User: Which surface does this nanobody cover on its target, a PqqD family peptide modification chaperone from Lachnospiraceae?

Target: MKKTEGYIVKRLEDEYLVLPTGKRTEEVNEVISLSETAGFIYLHAEEAENIDELAQIVGKEYGIDSSEVYEDVKSVVKTLQDKRILL

Starting nanobody: QVQLQESGGGLVQAGDSLRLSCAASGRISSGFGAGWFRQAPGKEREFVAASLTGTVYADSVKGRFTISRNNAKNTVYLQMNSLKPEDTAVYYCVAFRLRISGKVPVRIFGMYWGQGTQVTVSS

Folding the sequences together gives this model.
Amino acid sequence: MKKTEGYIVKRLEDEYLVLPTGKRTEEVNEVISLSETAGFIYLHAEEAENIDELAQIVGKEYGIDSSEVYEDVKSVVKTLQDKRILL
Amino acid sequence: QVQLQESGGGLVQAGDSLRLSCAASGRISSGFGAGWFRQAPGKEREFVAASLTGTVYADSVKGRFTISRNNAKNTVYLQMNSLKPEDTAVYYCVAFRLRISGKVPVRIFGMYWGQGTQVTVSS
């Protein structure tokens, strides 16, 4: 899955800030804070072609089966896609 | 509803320090975040620093710039040390206000921009 260009990510203790930069600041007037897990999903989204593959990456990181994180991964991905932060 | 006015910009020499201030007017509740962006001539606006539950900085200014806040005065500061010609830009103050409808794993903040203050660093 592809990340929309014009965003930077900054780690803030146990969460991640996704901020518009460059020309994106002319189109977007929102900053997003992601939980530690939601931030991991976003940071690794381009390594996966679909939600199934991303759930496998997440499950491997947390030592649990991908089926147990699938709905959480799907929910985060859909939220970011609705905001056009993830394509 | 949030109006921001930056001050403290000016012309300085490389190696100098400068402190920018950003006064908020209008209704600001406690717990909002703040930040600074800048735009150099001929370049796009870029992130400099933000303060929410902690502070974060662009790599190009880390260790030289410090963001701080005085919530009692509704004021945000940017202390800029060891200034370089590359720091020449219009600096914009930004307030971040949490939207009520944010989901727990994803929180969304509206951004409110000031008018900008010019900083020029000569070599």

Advisor: It covers the target's strands around K10, E15, L19 and V31 to S35, the nearby loops, and helical residues including T79 and K83. CDR2 lies by target K10, L12 and E15, CDR3 runs along target N29 to S35, and the framework meets target L19, G22 and T25. Numbering is sequential along each chain, without an antibody scheme. The structures and all effects on binding are computed, not measured.

User: Hypothetically, would G54T with A58L make this binder worse at binding the target or better?

Advisor: Far worse, the prediction says. In CDR2, G54 only grazes target L12, and A58 target K10. The mutant has no reliable placement; larger side chains may crowd the loop, but neither edit is isolated. The starting design remains the baseline.

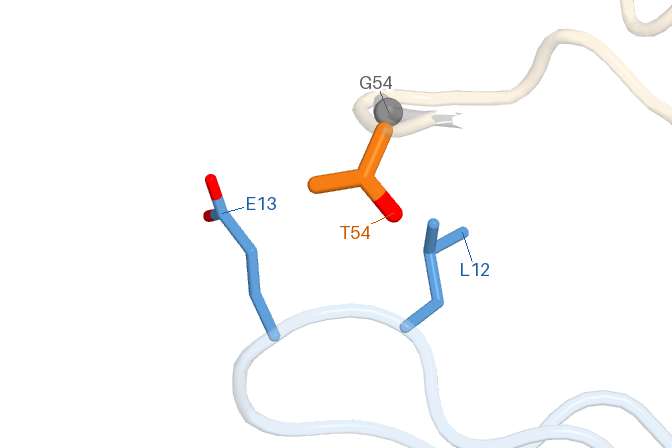
G54T, laid onto the earlier pose near target L12 and E13, with the old side chain gray, the new orange and target residues blue. Here and below, any dashes link polar atoms that lie close in one sampled model; the text counts only contacts that most of the models share.

User: Weaker or stronger: the binder with T53I, R107W and I108F?

Advisor: Much weaker, as modelled. Binder T53 hydrogen-bonds to target E15, R107 forms a salt bridge with it, and I108 nestles against target E30, I32 and K83. Removing E15's polar partners while adding bulky rings plausibly explains why no convincing complex emerges.

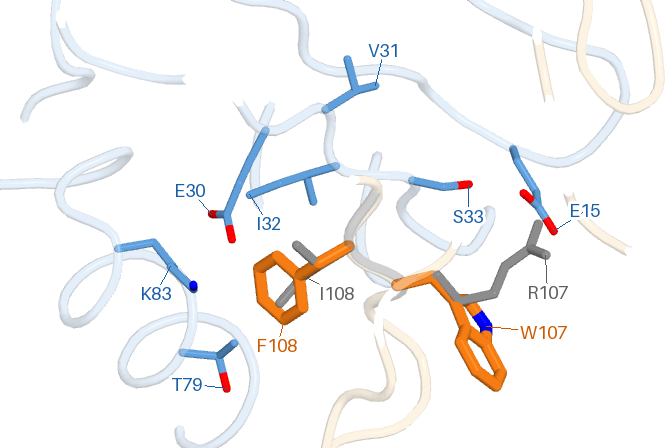
I108F and R107W near target E15, I32, S33 and K83.

User: Would V56T help or hurt the interaction with the target?

Advisor: Help, by prediction, so this becomes the baseline. Threonine keeps valine's contacts with target K10 and L12, while binder L52 shifts from target L17 to L12, and T53 and R107 settle against target E15 and S33. A similarly shaped, more polar side chain may suit the neighboring lysine.

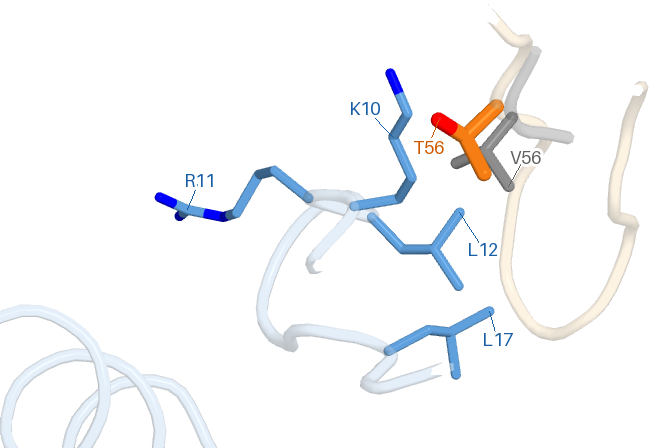
V56T beside target K10 and L12.

User: Would M111K make predicted binding worse or better?

Advisor: Far worse. M111 in CDR3 lies against target P20, N29, E30 and V31, and its backbone bonds to N29. With lysine the binder finds no dependable pose, probably because this partly nonpolar spot accommodates a charge poorly.

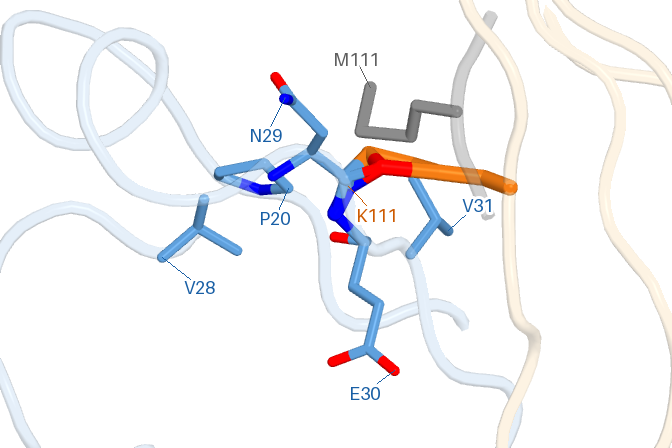
M111K among target P20, N29, E30 and V31.

User: Is the binder with L52P weaker or stronger?

Advisor: Far weaker, by prediction. Proline still touches target L12, but binder T53 loses target E15 and T56 loses L12. New CDR3 contacts with target L17 and V76 do not compensate. Proline's constrained backbone may distort CDR2.

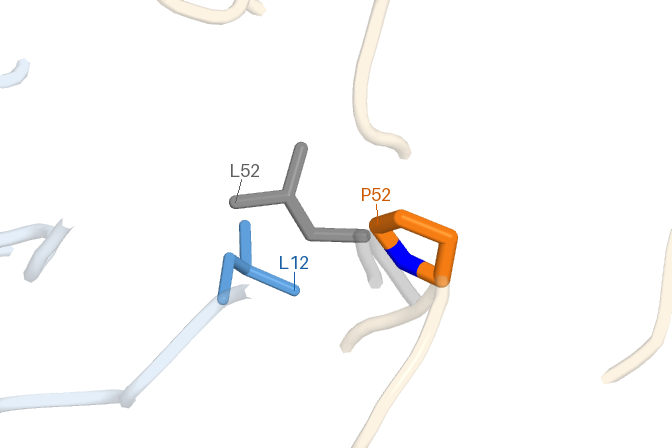
L52P beside target L12, with the old binder laid onto the new pose.

User: Does F96D help or hurt?

Advisor: It is expected to hurt badly. F96, at the base of CDR3, rests on target V31. Aspartate puts a charge against that nonpolar side chain, a likely reason the mutant cannot be placed reliably.

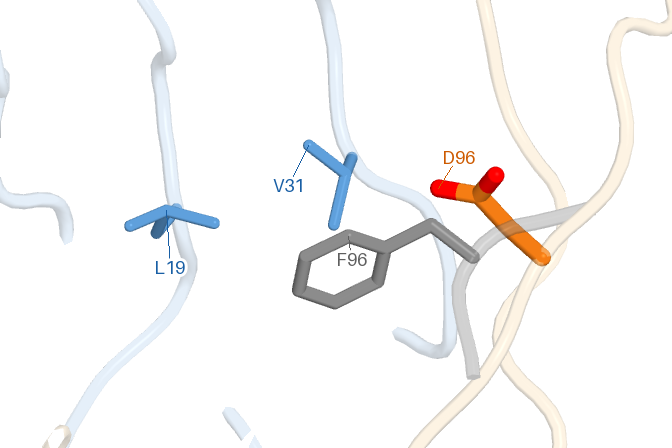
F96D near target L19 and V31.

User: Would binding be worse or better with G110S?

Advisor: Neither, in the prediction. Glycine and serine both just brush target N29, so this CDR3 position seems to have room for a small side chain. The baseline keeps glycine.

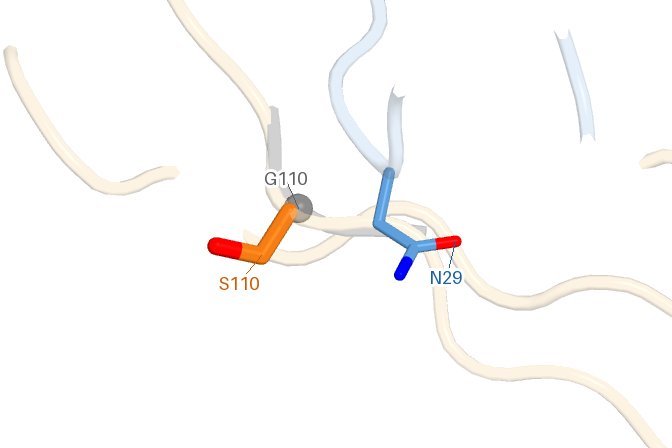
G110S beside target N29.

User: Weaker or stronger with T56W and F96V?

Advisor: Predicted weaker. Tryptophan keeps target K10 and trades L12 for I8, V9 and L19, while V96 still meets target V31. Binder F47 gains a backbone bond to target T21 but loses K10, and T53 loses target E15. The big ring may displace its neighbors, though the smaller V96 could share the blame.

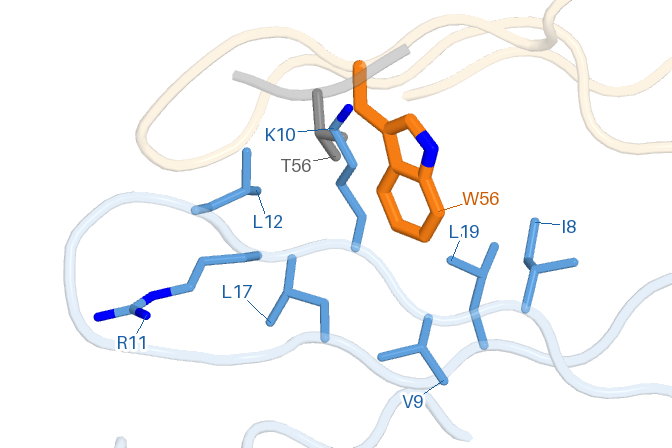
T56W among target I8, V9, K10, L12 and L19.

User: Would Y57F help or hurt?

Advisor: Neither, really, as modelled. This CDR2 residue bonds to target K10 through its backbone, which phenylalanine preserves. Binder R107 loses some contact with target S33 at no evident cost. Tyrosine stays.

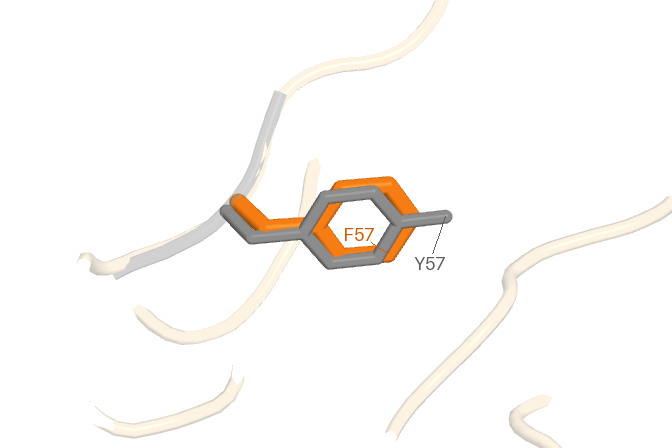
Y57F, with no target residue close enough to be drawn.

User: Hypothetically, is binding worse or better with R107N and M111Q?

Advisor: Far worse, by prediction, with no trustworthy pose. Asparagine cannot replace R107's salt bridge to target E15, and glutamine brings polarity to where M111 meets target P20 and V31. Either could be responsible.

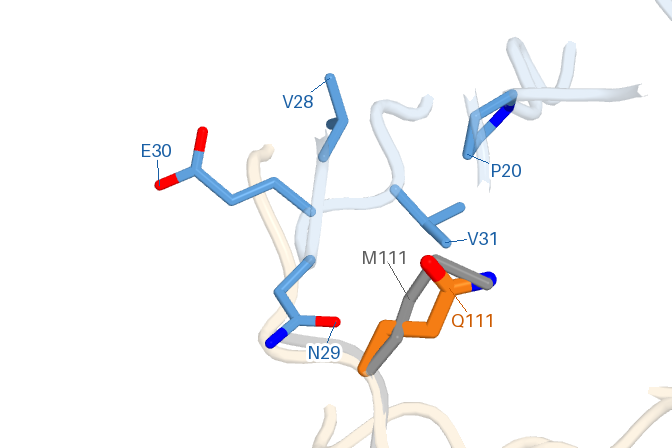
M111Q near target P20, N29, E30 and V31.

User: Is the binder weaker or stronger with D59S and F96V?

Advisor: Much weaker, as computed. Binder D59's salt bridge with target K10 dwindles to a glancing contact, and V96 hardly reaches target V31. Both a charge pair and nonpolar cover are lost, so the cost cannot be assigned to one edit.

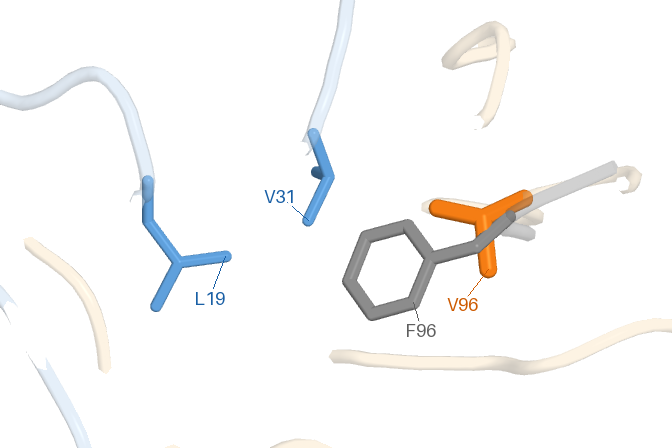
F96V near target L19 and V31.

User: Do F109L and M111K help or hurt?

Advisor: They are predicted to hurt greatly. Binder F109 lies against target V31 and pairs with its backbone, but the mutant has no credible placement. M111K does that alone, so this says little about leucine.

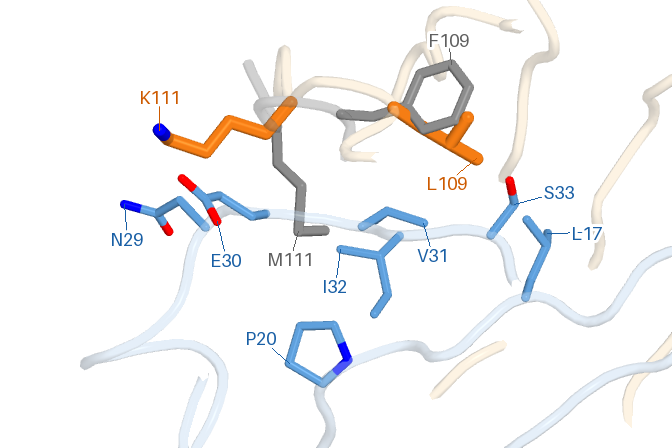
M111K and F109L near target P20, N29, V31 and S33.

User: Would G54P, R99K and R107K make binding worse or better?

Advisor: Far worse in the prediction, leaving the pose uncertain. Binder R99 and R107 form salt bridges with target E30 and E15, and lysine keeps their charge. Proline replacing flexible G54, near target L12, is the harsher substitution, but remains only a suspect.

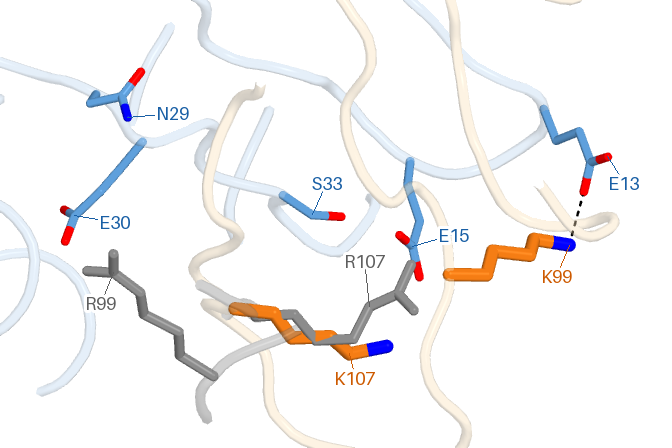
R107K and R99K near target E15, E30 and S33.

User: Weaker or stronger with F96P?

Advisor: Predicted far weaker, with no settled pose. Proline removes the aromatic ring from target V31 and may also bend the backbone leading into CDR3.

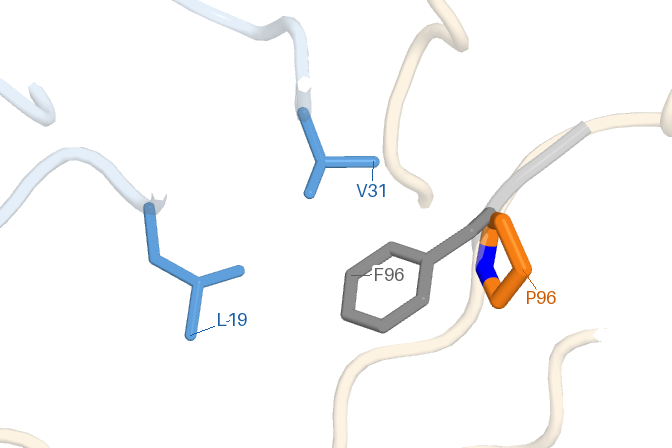
F96P near target L19 and V31.

User: Would T53I, G54A and V106E help or hurt?

Advisor: Hurt, as modelled. I53 touches target E15 but cannot hydrogen-bond to it, and A54 reaches target E13. E106 gives up valine's contacts with target L34 and T79, gaining a backbone bond to S33, while binder P105 loses its backbone bond to target S35. A charge may fit poorly at 106, though the edits are not separated.

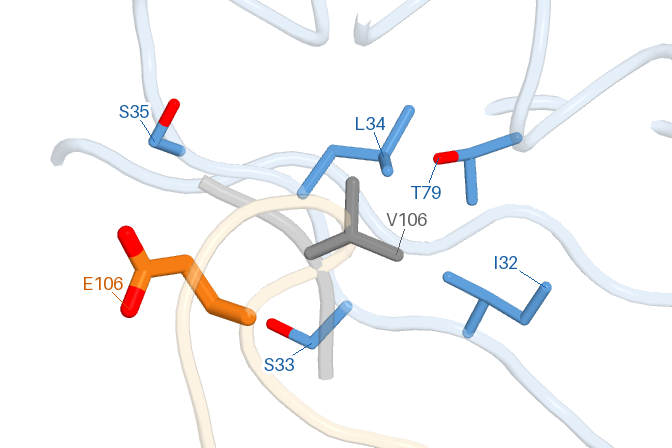
V106E near target S33, L34, S35 and T79.

User: Is binding worse or better with R99Q and R107K?

Advisor: Neither, by prediction, so the baseline stands. Q99 loses the salt bridge to target E30, which appears dispensable. K107 keeps both the bridge to target E15 and the backbone bond to S33. That shifts suspicion for the earlier G54P mutant away from R107K.

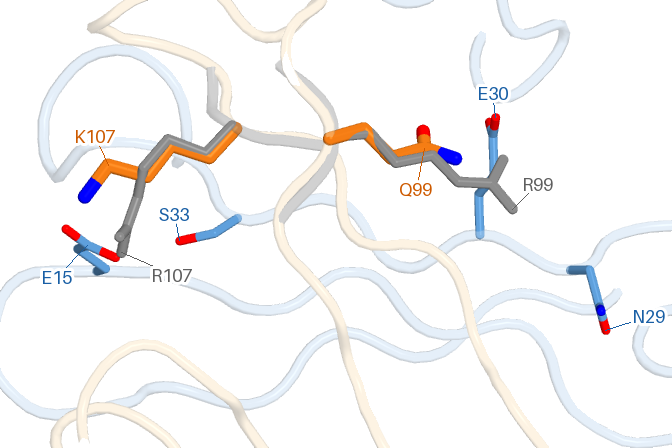
R107K and R99Q near target E15, E30 and S33.

User: Weaker or stronger with A58V?

Advisor: Neither, as computed. Valine, like alanine, only skims target K10, so a little extra bulk seems tolerated here. It is not carried forward.

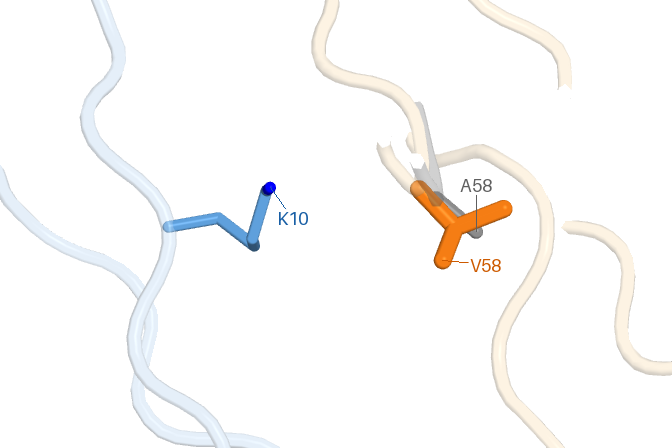
A58V beside target K10.

User: Would T55E, P105E and F109Y help or hurt?

Advisor: Help, the prediction says, and all three enter the baseline. E105 keeps proline's backbone bond to target S35 and adds another hydrogen bond there, despite the like charge of target D72 nearby. Y109 retains target V31 and reaches S33, while E55, like threonine, scarcely meets target L12. These gains may outweigh binder R107 losing its bridge to target E15, but no edit earns credit alone.

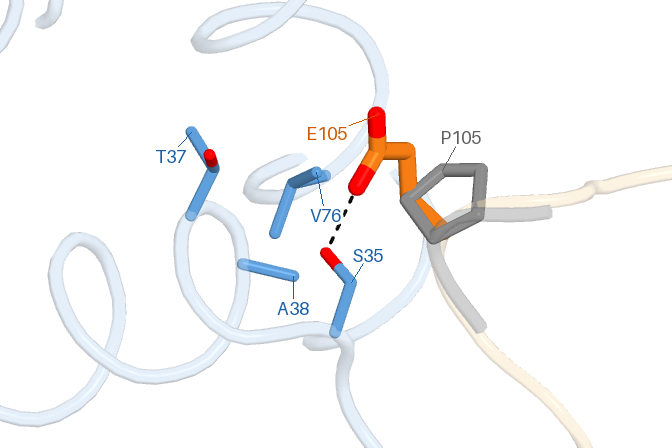
P105E near target S35, T37, A38 and V76.

User: Would I100P and V106T make binding worse or better?

Advisor: Better, as predicted, and both are kept. Neither isoleucine nor proline at 100 has lasting target contact. T106 holds valine's place against target L34 and T79, and binder R107 regains its bridge to target E15. Proline might steady CDR3, but the contacts do not reveal which edit matters.

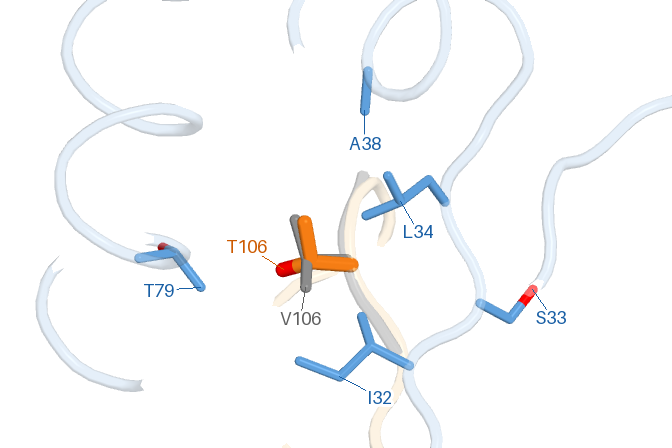
V106T near target I32, L34, A38 and T79.

User: Which design is best overall, and what does this target want?

Advisor: The best carries T55E, V56T, I100P, P105E, V106T and F109Y. It is predicted to bind far better than the start, with a confidently modelled interface.

Its sequence: QVQLQESGGGLVQAGDSLRLSCAASGRISSGFGAGWFRQAPGKEREFVAASLTGETYADSVKGRFTISRNNAKNTVYLQMNSLKPEDTAVYYCVAFRLRPSGKVETRIYGMYWGQGTQVTVSS

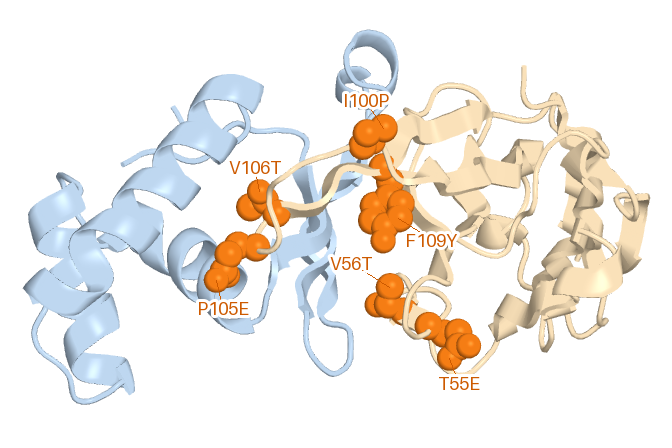
The whole final complex, with the target pale blue, the binder pale orange and side chains that differ from the start as orange spheres.

The predictions favor a CDR3 whose backbone pairs with target N29, V31, S33 and S35, through binder positions 111, 109, 107 and 105. Around target V31 they favor phenylalanine at 96, methionine at 111 and an aromatic at 109. Threonine suits 106, against target L34 and T79, and glutamate at 105 can bond to target S35. Arginine or lysine at 107 complements target E15, although one improved mutant lacks that bridge.

In CDR2, they favor leucine at 52 and threonine at 56 by target L12, and the best design retains T53 for target E15 and D59 for target K10. Binder F47, I108 and W113 also make contacts, but none is tested alone. Positions 57, 58, 99 and 110 tolerate modest changes.

The clearest things to avoid are proline at 52 or 96, aspartate at 96 and lysine at 111. Replacing G54, or putting tryptophan at 56 or glutamate at 106, also looks risky, though that evidence comes only from combined edits.